Reshaping a nanobody against an acyl carrier protein

The starting design was a 120-residue nanobody, modelled with its three CDRs and part of its framework against an acidic surface of an acyl carrier protein from Rhodospirillales. Every structure and binding outcome described here came from computational prediction, and none was measured.

Target: MVQKTKAAETPELSQEDIQKIKKIIIERVWVDENEIIPEASLKDDLDFDSLDFIELIMVLEKDFRIHIDNEEMEDIQTVADLYEAVSIRLAQK

Starting design: EVQLVESGGGLVQAGGSLRLSCAASGFTIGNHRTTWYRQAPGKEREWVAAISSGGHTRYADSVKGRFTISRDNSKNTVYLQMNSLKPEDTAVYYCNVIRKLFLGGYEFYWGQGTQVTVSS

Co-folded model of the target and the binder:
Amino acid sequence: MVQKTKAAETPELSQEDIQKIKKIIIERVWVDENEIIPEASLKDDLDFDSLDFIELIMVLEKDFRIHIDNEEMEDIQTVADLYEAVSIRLAQK
Amino acid sequence: EVQLVESGGGLVQAGGSLRLSCAASGFTIGNHRTTWYRQAPGKEREWVAAISSGGHTRYADSVKGRFTISRDNSKNTVYLQMNSLKPEDTAVYYCNVIRKLFLGGYEFYWGQGTQVTVSS
């Protein structure tokens, strides 16, 4: 988890983008949408294994036309972390 | 043979309590996500509570603070303790288990449901 710079202008994801990410999560691990809350752990609460996580990242990169580096992947543990990673990369396009 | 059997439903007055059981046979329930759903007549199925494979719990806002999901691996059973029951809790309650297969894929198991009726 790194807040290295003053990134006060990181935009929040639109509701459309949030719903798109939730749909992708559901299609990977079959959890109920009600379990996909910002504080939920991908591994512990949503039962992602390593393959599930890699596939999630690949689908997100394709659908949002962004790139998430291996180092960034290590910082993604919760749904909130995932939203932040996508938001930052969308803002940098 | 893999089975899930719900039990513990019944008729109870508002403010009362019931404990539902979801007993598994043919597999070990403690390593799989278990979810309670409910469905009232004429309504869509509603998510109520879940316990993850690792034991982390989640609740619908409508039941938070009143219902508790728990797992007893020695009895191969997941429970839903329902306190402070209200007439709007009246429904058939179903448990669902999602079994993640080693080589990939998922199996989905549903019990038959147990009726809970809360009278005013």

Residues are numbered sequentially along each chain, without an antibody numbering scheme. R33 in the binder's CDR1 formed salt bridges with target E35 and D47, while CDR2 lay along target D44, D45 and D47. In CDR3, K100 paired with target D49 and D52, and I98, Y106 and F108 gathered around target W30. Framework residues Y37 and W47 both met target D32. Each mutant was made from, and compared with, the best design so far, which I call the working design.

1. When S53W+H56S was put into the binder, predicted affinity held about level. In CDR2, W53 hydrogen-bonded to target D47, as the serine had, and added packing and a backbone hydrogen bond there. S56 traded the histidine's packing on target D44 and D45 for a hydrogen bond to D45. Gains and losses may have cancelled, and the starting design stayed.

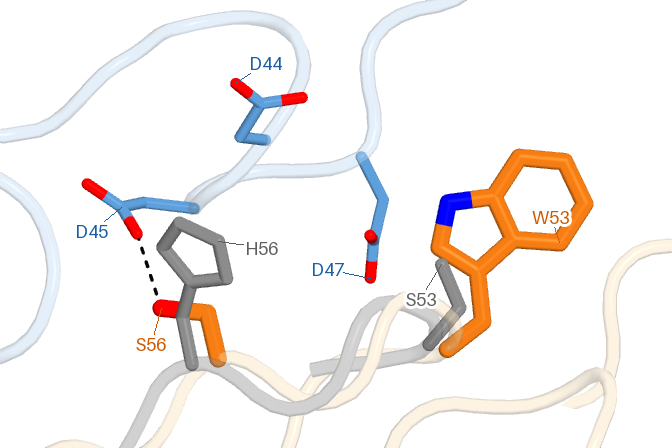
S53W and H56S beside target D44, D45 and D47, with old side chains in gray, new ones in orange and target residues in blue. Dashes in these pictures mark polar contacts in a single prediction; some don't hold up in repeat predictions, and the text doesn't count them.

2. Grafting R58E+K100Y+F108M onto the working design greatly loosened its predicted grip. The mutant had no reliable pose, so its contacts could not be read. Tyrosine cannot replace the salt bridges from binder K100 to target D49 and D52, and E58 added negative charge against an acidic surface. Either could have hurt.

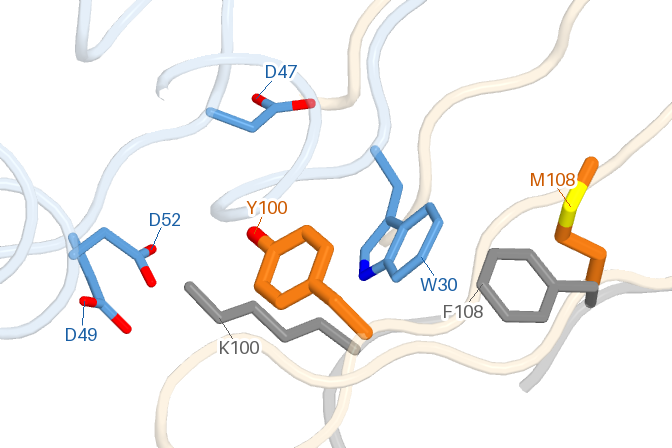
K100Y and F108M, laid onto the earlier design's pose, with target W30, D47, D49 and D52.

3. Edited by A50Y+H56Y+K100S, the binder was expected to bind far less strongly, and its placement became uncertain. Position 100 again lost its charge, while CDR2 had to accommodate two tyrosines, one where a small alanine had only grazed target E35. Crowding and lost charge were both plausible causes.

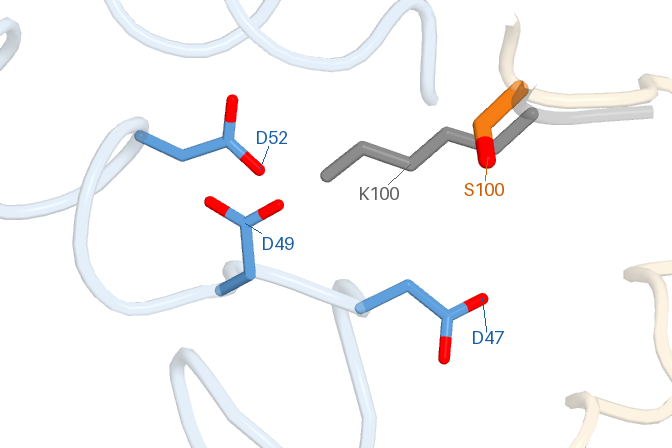
K100S, laid onto the earlier design's pose, with target D47, D49 and D52.

4. Introduced into the binder, R33K+Y106V+F108L was a large setback for predicted binding, leaving no trustworthy pose. Binder R33 had bridged target E35 and D47, packed on V31 and hydrogen-bonded to the backbone of D45. Lysine keeps the charge but lacks the branched guanidinium that can serve several partners at once. Two aromatic rings beside target W30 went too, so the blame could not be assigned.

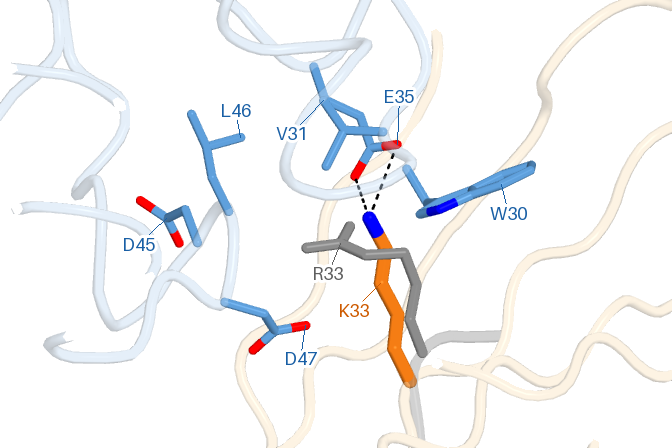
R33K with target W30, V31, E35, D45, L46 and D47.

5. With R58L+K100R+F108Q in the binder, predicted affinity rose. In CDR2, R58 had packed on target I37, whereas L58 lay against E35 and D45. R100 kept the salt bridges to target D49 and D52 and added a hydrogen bond to the backbone of D47. Q108 only brushed target W30, suggesting that the phenylalanine was dispensable, and binder Y37 gained packing on target D32. No substitution could be credited alone, and all three entered the working design.

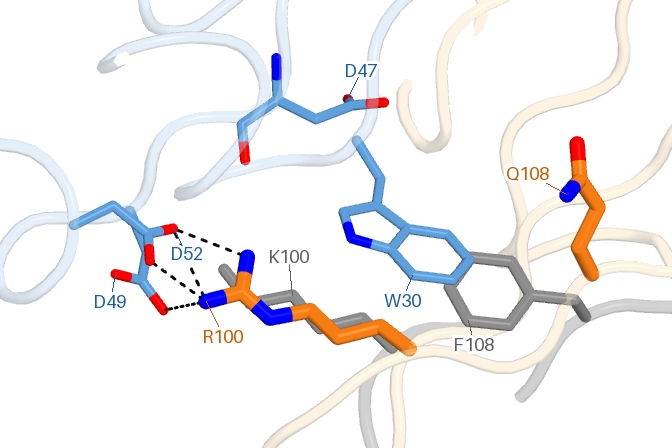
K100R and F108Q with target W30, D47, D49 and D52.

6. Grafting H56K onto the working design sharply weakened its modelled hold. The histidine had rested on target D44; the lysine lay against E39 and D45 without forming a salt bridge. Binder Y37 lost its contacts with target D32, and binder S52 and S53 rearranged their hydrogen bonds. The long side chain seems to have shifted the whole binder, so positive charge was not welcome everywhere on this acidic face. H56 stayed.

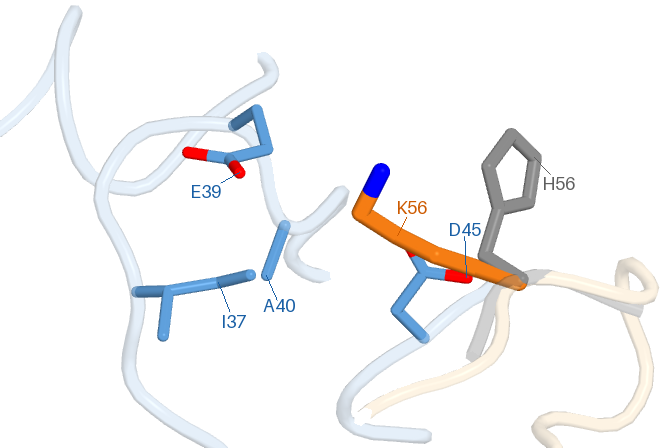
H56K with target I37, E39, A40 and D45, the old binder laid onto the new pose.

7. With the substitutions R33Y+T35P+R100T, the binder was predicted to bind much more weakly and could not be placed with confidence. Both arginines that reached target carboxylates were gone. Proline at binder position 35, where threonine had grazed target E35, may also have disturbed the strand leading out of CDR1.

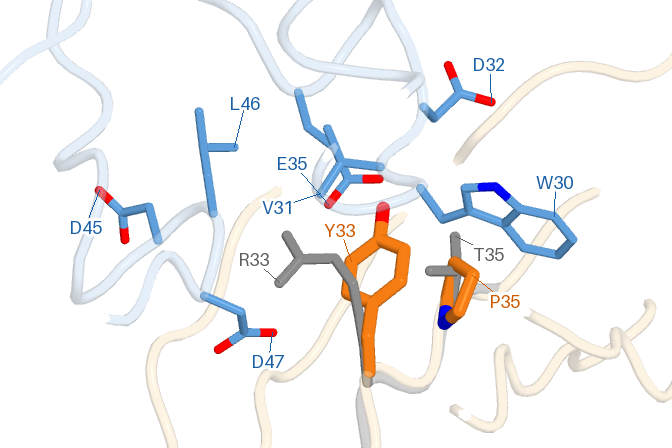
R33Y and T35P, laid onto the earlier design's pose, with target W30, V31, D32, E35, D45, L46 and D47.

8. Introduced together, R33T+A50V+E107G dealt predicted binding a heavy blow, and no dependable pose emerged. Binder A50 had made only slight contact with the target and E107 no steady contact. Suspicion therefore fell mostly on T33, which is uncharged and too short to span target E35 and D47.

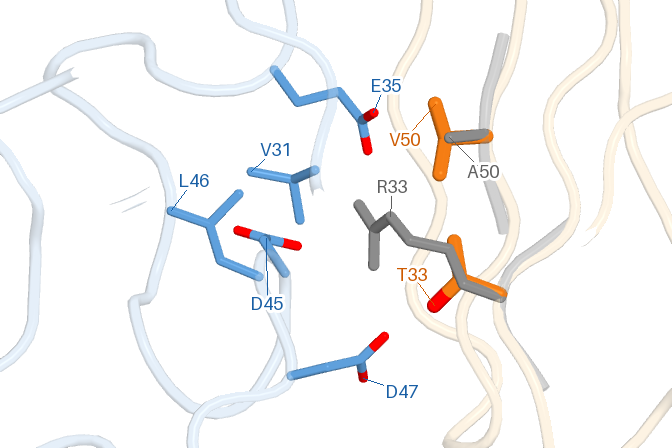
R33T and A50V, laid onto the earlier design's pose, with target V31, E35, D45, L46 and D47.

9. When R33D+Y106I went into the binder, computed affinity fell steeply and the pose was unresolved. Aspartate at 33 would face the target carboxylates that arginine had paired with, and probably repel them. Isoleucine at 106 also lacks the hydroxyl available to tyrosine, which had hydrogen-bonded to the backbone of target R28 while packing on V29 and W30.

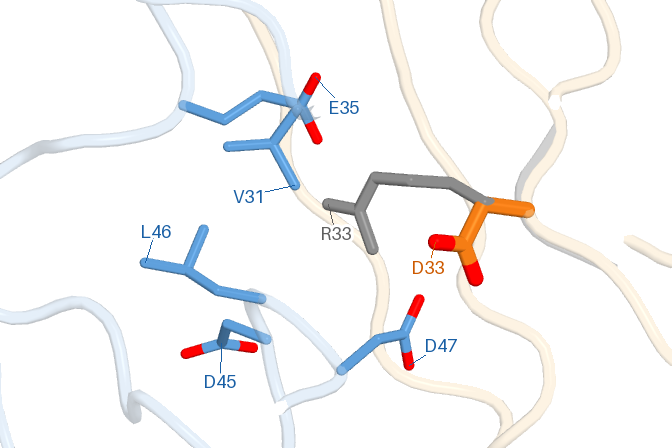
R33D, laid onto the earlier design's pose, with target V31, E35, D45, L46 and D47.

10. Grafting on L58G+Y106S cost much of the predicted grip, with no convincing pose. Both arginines remained, but the binder gave up the leucine against target E35 and D45 and the ring against V29 and W30. The salt bridges apparently could not hold the complex without some surrounding packing.

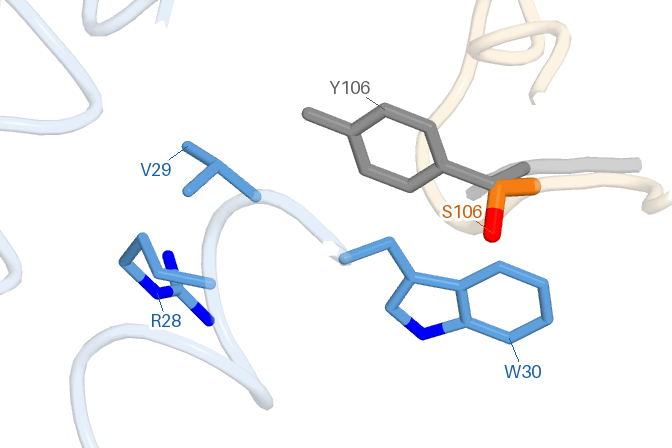
Y106S, laid onto the earlier design's pose, with target R28, V29 and W30.

11. Edited by S52D+S53L+G54V, the binder was expected to bind far more weakly, and its position was left in doubt. The two CDR2 serines had hydrogen-bonded to the backbone of target D44 and to D47. D52 in the binder would bring a negative charge to that acidic loop, and the side chain of L53 cannot hydrogen-bond. Valine might also have strained the turn at 54.

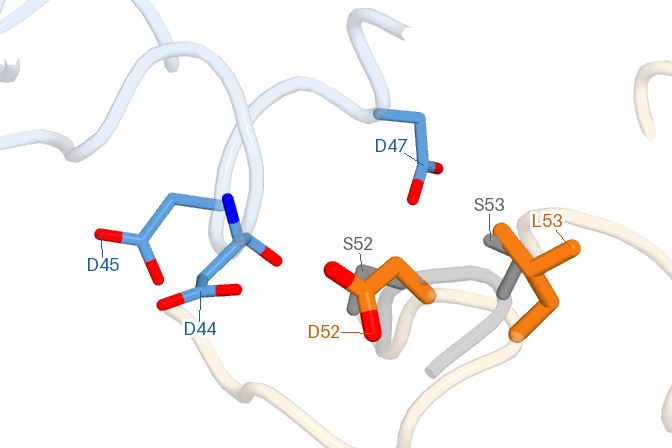
S52D and S53L, laid onto the earlier design's pose, with target D44, D45 and D47.

12. Introduced into the working design, T35K+H56K+L58S was a severe setback for predicted binding. A lysine near target E35 might look attractive, but the mutant gave no firm pose in which to judge it. It also carried H56K, already damaging alone, and gave up the leucine's packing on target E35 and D45.

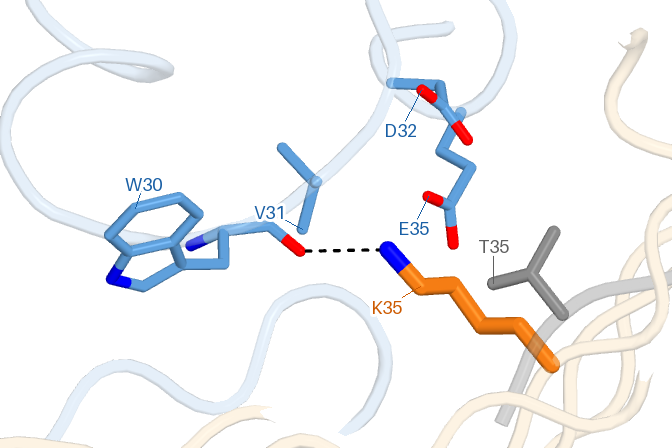
T35K with target W30, V31, D32 and E35.

13. Putting S52Y+L58K+Y106L into the binder sent predicted affinity far down, with no credible placement. Binder S52 had sat close enough to hydrogen-bond to the backbone of target D44, probably leaving little room for a ring. The packing residues at 58 and 106 changed as well, so crowding was only one candidate.

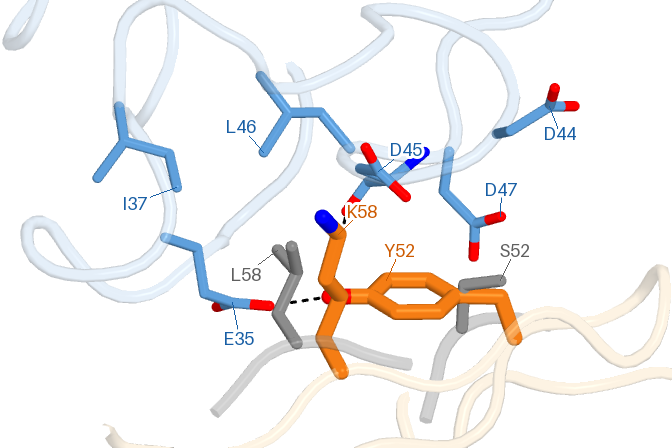
S52Y and L58K with target E35, I37, D44, D45, L46 and D47.

14. Grafting S52Y+L58Y+R100L onto the working design badly loosened its computed grip, and the complex did not settle into a clear arrangement. Two bulky rings would have to fit around target D44 and D45, while leucine at binder position 100 could offer no charge to target D49 and D52.

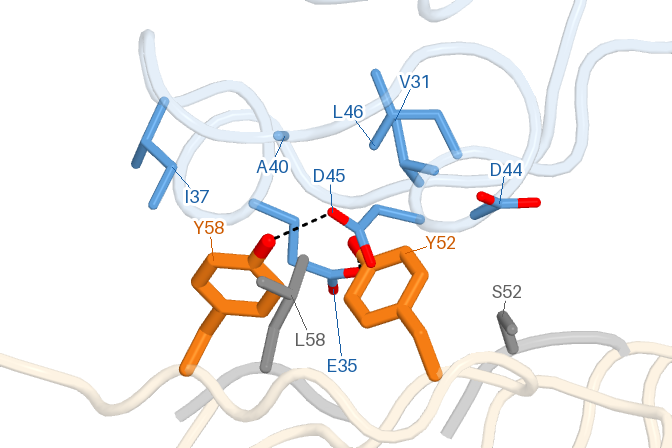
S52Y and L58Y with target V31, E35, I37, A40, D44, D45 and L46.

15. With T35F+S53I, the binder was predicted to bind much less strongly. F35 packed on target E35, and I53 packed on target D47 without the serine's hydrogen bonds. Binder R33 gained packing on target D47 but lost it on V31, and framework K64 gained a salt bridge to target E39. Covering carboxylates with nonpolar groups probably cost more than the new contacts repaid; the tryptophan tolerated earlier at 53 had still hydrogen-bonded.

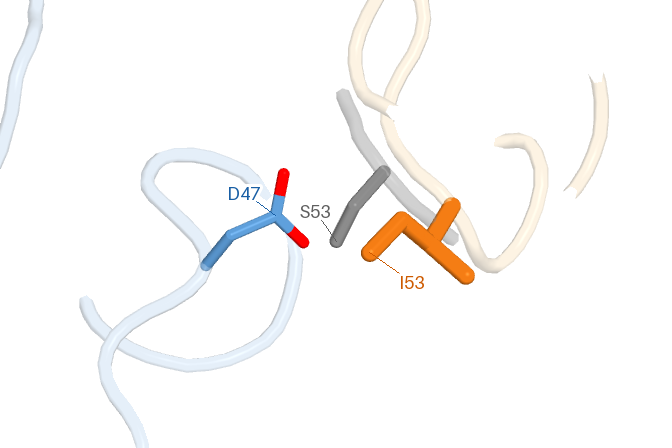
S53I with target D47.

16. Introduced alone, R33Q was a major setback for predicted binding and left no reliable pose. Glutamine can donate hydrogen bonds, but it is shorter than arginine and cannot form salt bridges with target E35 and D47. This mutant isolated binder R33, and suggested that its loss could have accounted for the earlier results whenever it was replaced.

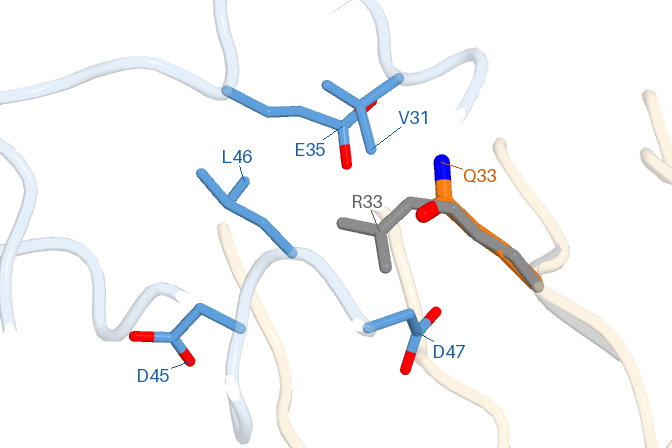
R33Q, laid onto the earlier design's pose, with target V31, E35, D45, L46 and D47.

17. When S53L+R100A was put into the binder, modelled affinity dropped sharply and the pose became uncertain. Both original residues had hydrogen-bonded to target D47, and the arginine had also paired with D49 and D52. Neither new side chain could do that polar work, though their separate costs were unknown.

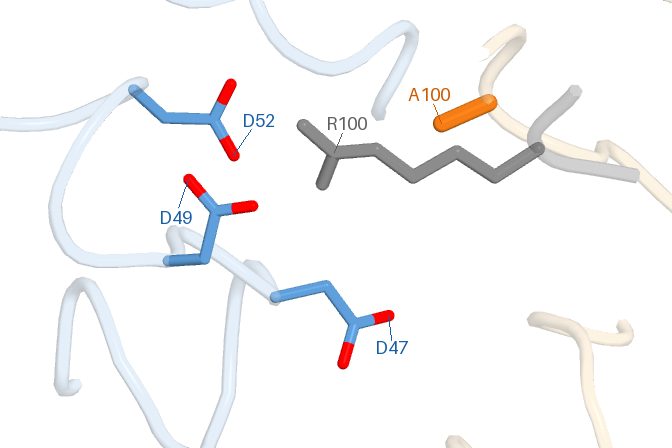
R100A, laid onto the earlier design's pose, with target D47, D49 and D52.

18. Grafting I98R onto the working design improved its predicted grip. In CDR3, the isoleucine had simply packed on target W30; the arginine kept that packing and added a hydrogen bond to the W30 backbone. This, perhaps helped by extra positive charge, apparently outweighed the loss of binder R100's salt bridge to target D49 and of binder Y106's packing on target V29. R98 was carried forward.

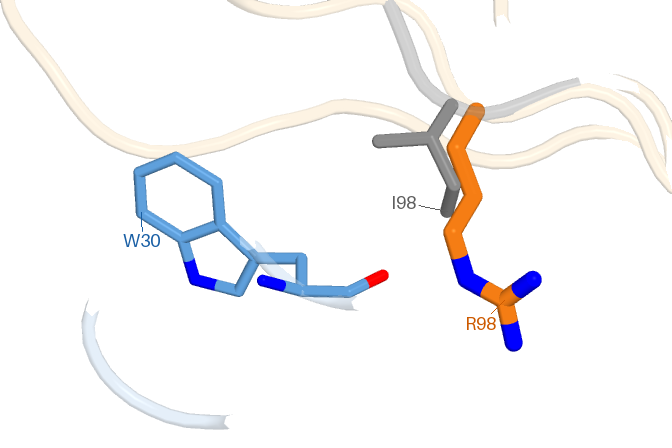
I98R with target W30.

19. Edited by G54R+H56G, the binder was expected to bind more strongly. G54 had only skimmed target D47, whereas R54 packed on target K43 and D44, despite lying close to the like charge of K43. G56 gave up most of the histidine's contact with target D44 and D45, and binder L58 gained packing on target I37. Removing bulk at 56 may have let CDR2 settle, but the two effects were not separated. Both substitutions were kept.

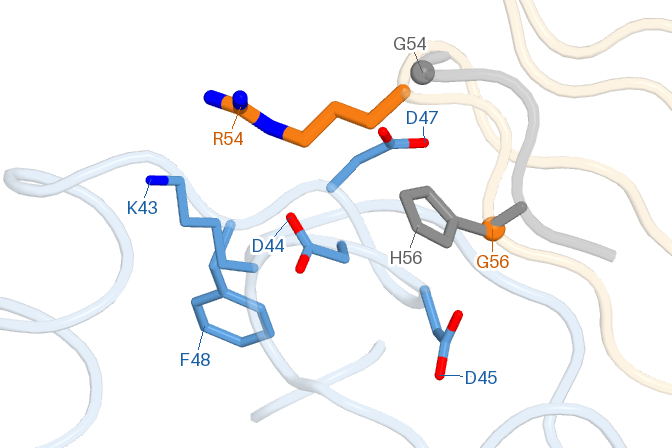
G54R and H56G with target K43, D44, D45, D47 and F48.

That mutant was the best design overall. It carried G54R+H56G+R58L+I98R+K100R+F108Q, had a confidently modelled interface and was predicted to bind far better than the start.

Final design: EVQLVESGGGLVQAGGSLRLSCAASGFTIGNHRTTWYRQAPGKEREWVAAISSRGGTLYADSVKGRFTISRDNSKNTVYLQMNSLKPEDTAVYYCNVRRRLFLGGYEQYWGQGTQVTVSS

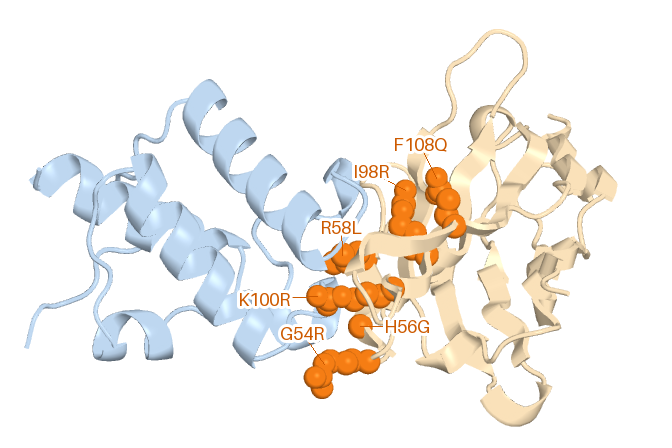
The final complex, with the target in pale blue, the binder in pale orange and side chains that differ from the start as orange spheres.

For this target, the predictions favored arginines placed where they could reach carboxylates or backbone. Binder R33, between target E35 and D47, had the clearest support. Position 100 appeared to need a positive charge for target D52, although it was never changed alone. Arginine also beat isoleucine at 98, though its contacts with target W30 were not evident in the final complex.

In CDR2, the predictions favored a small hydrogen-bonding residue at 52, a hydrogen-bond donor for target D47 at 53, and R54 together with a small residue at 56. Packing came from binder L58 on target E35, I37, A40 and D45, and from binder Y106 on target W30. The binder's T35, Y37, W47 and A50 supported the interface around target D32 to E35, and its K64 paired with target E39.

The predictions disfavored replacing binder R33 or putting lysine at 56. With less certainty, because these changes came in combinations, they also argued against adding acidic residues, crowding positions 35, 50 and 52, stripping the packing at 58 and 106, and exchanging hydrogen bonds to target carboxylates for purely nonpolar contact.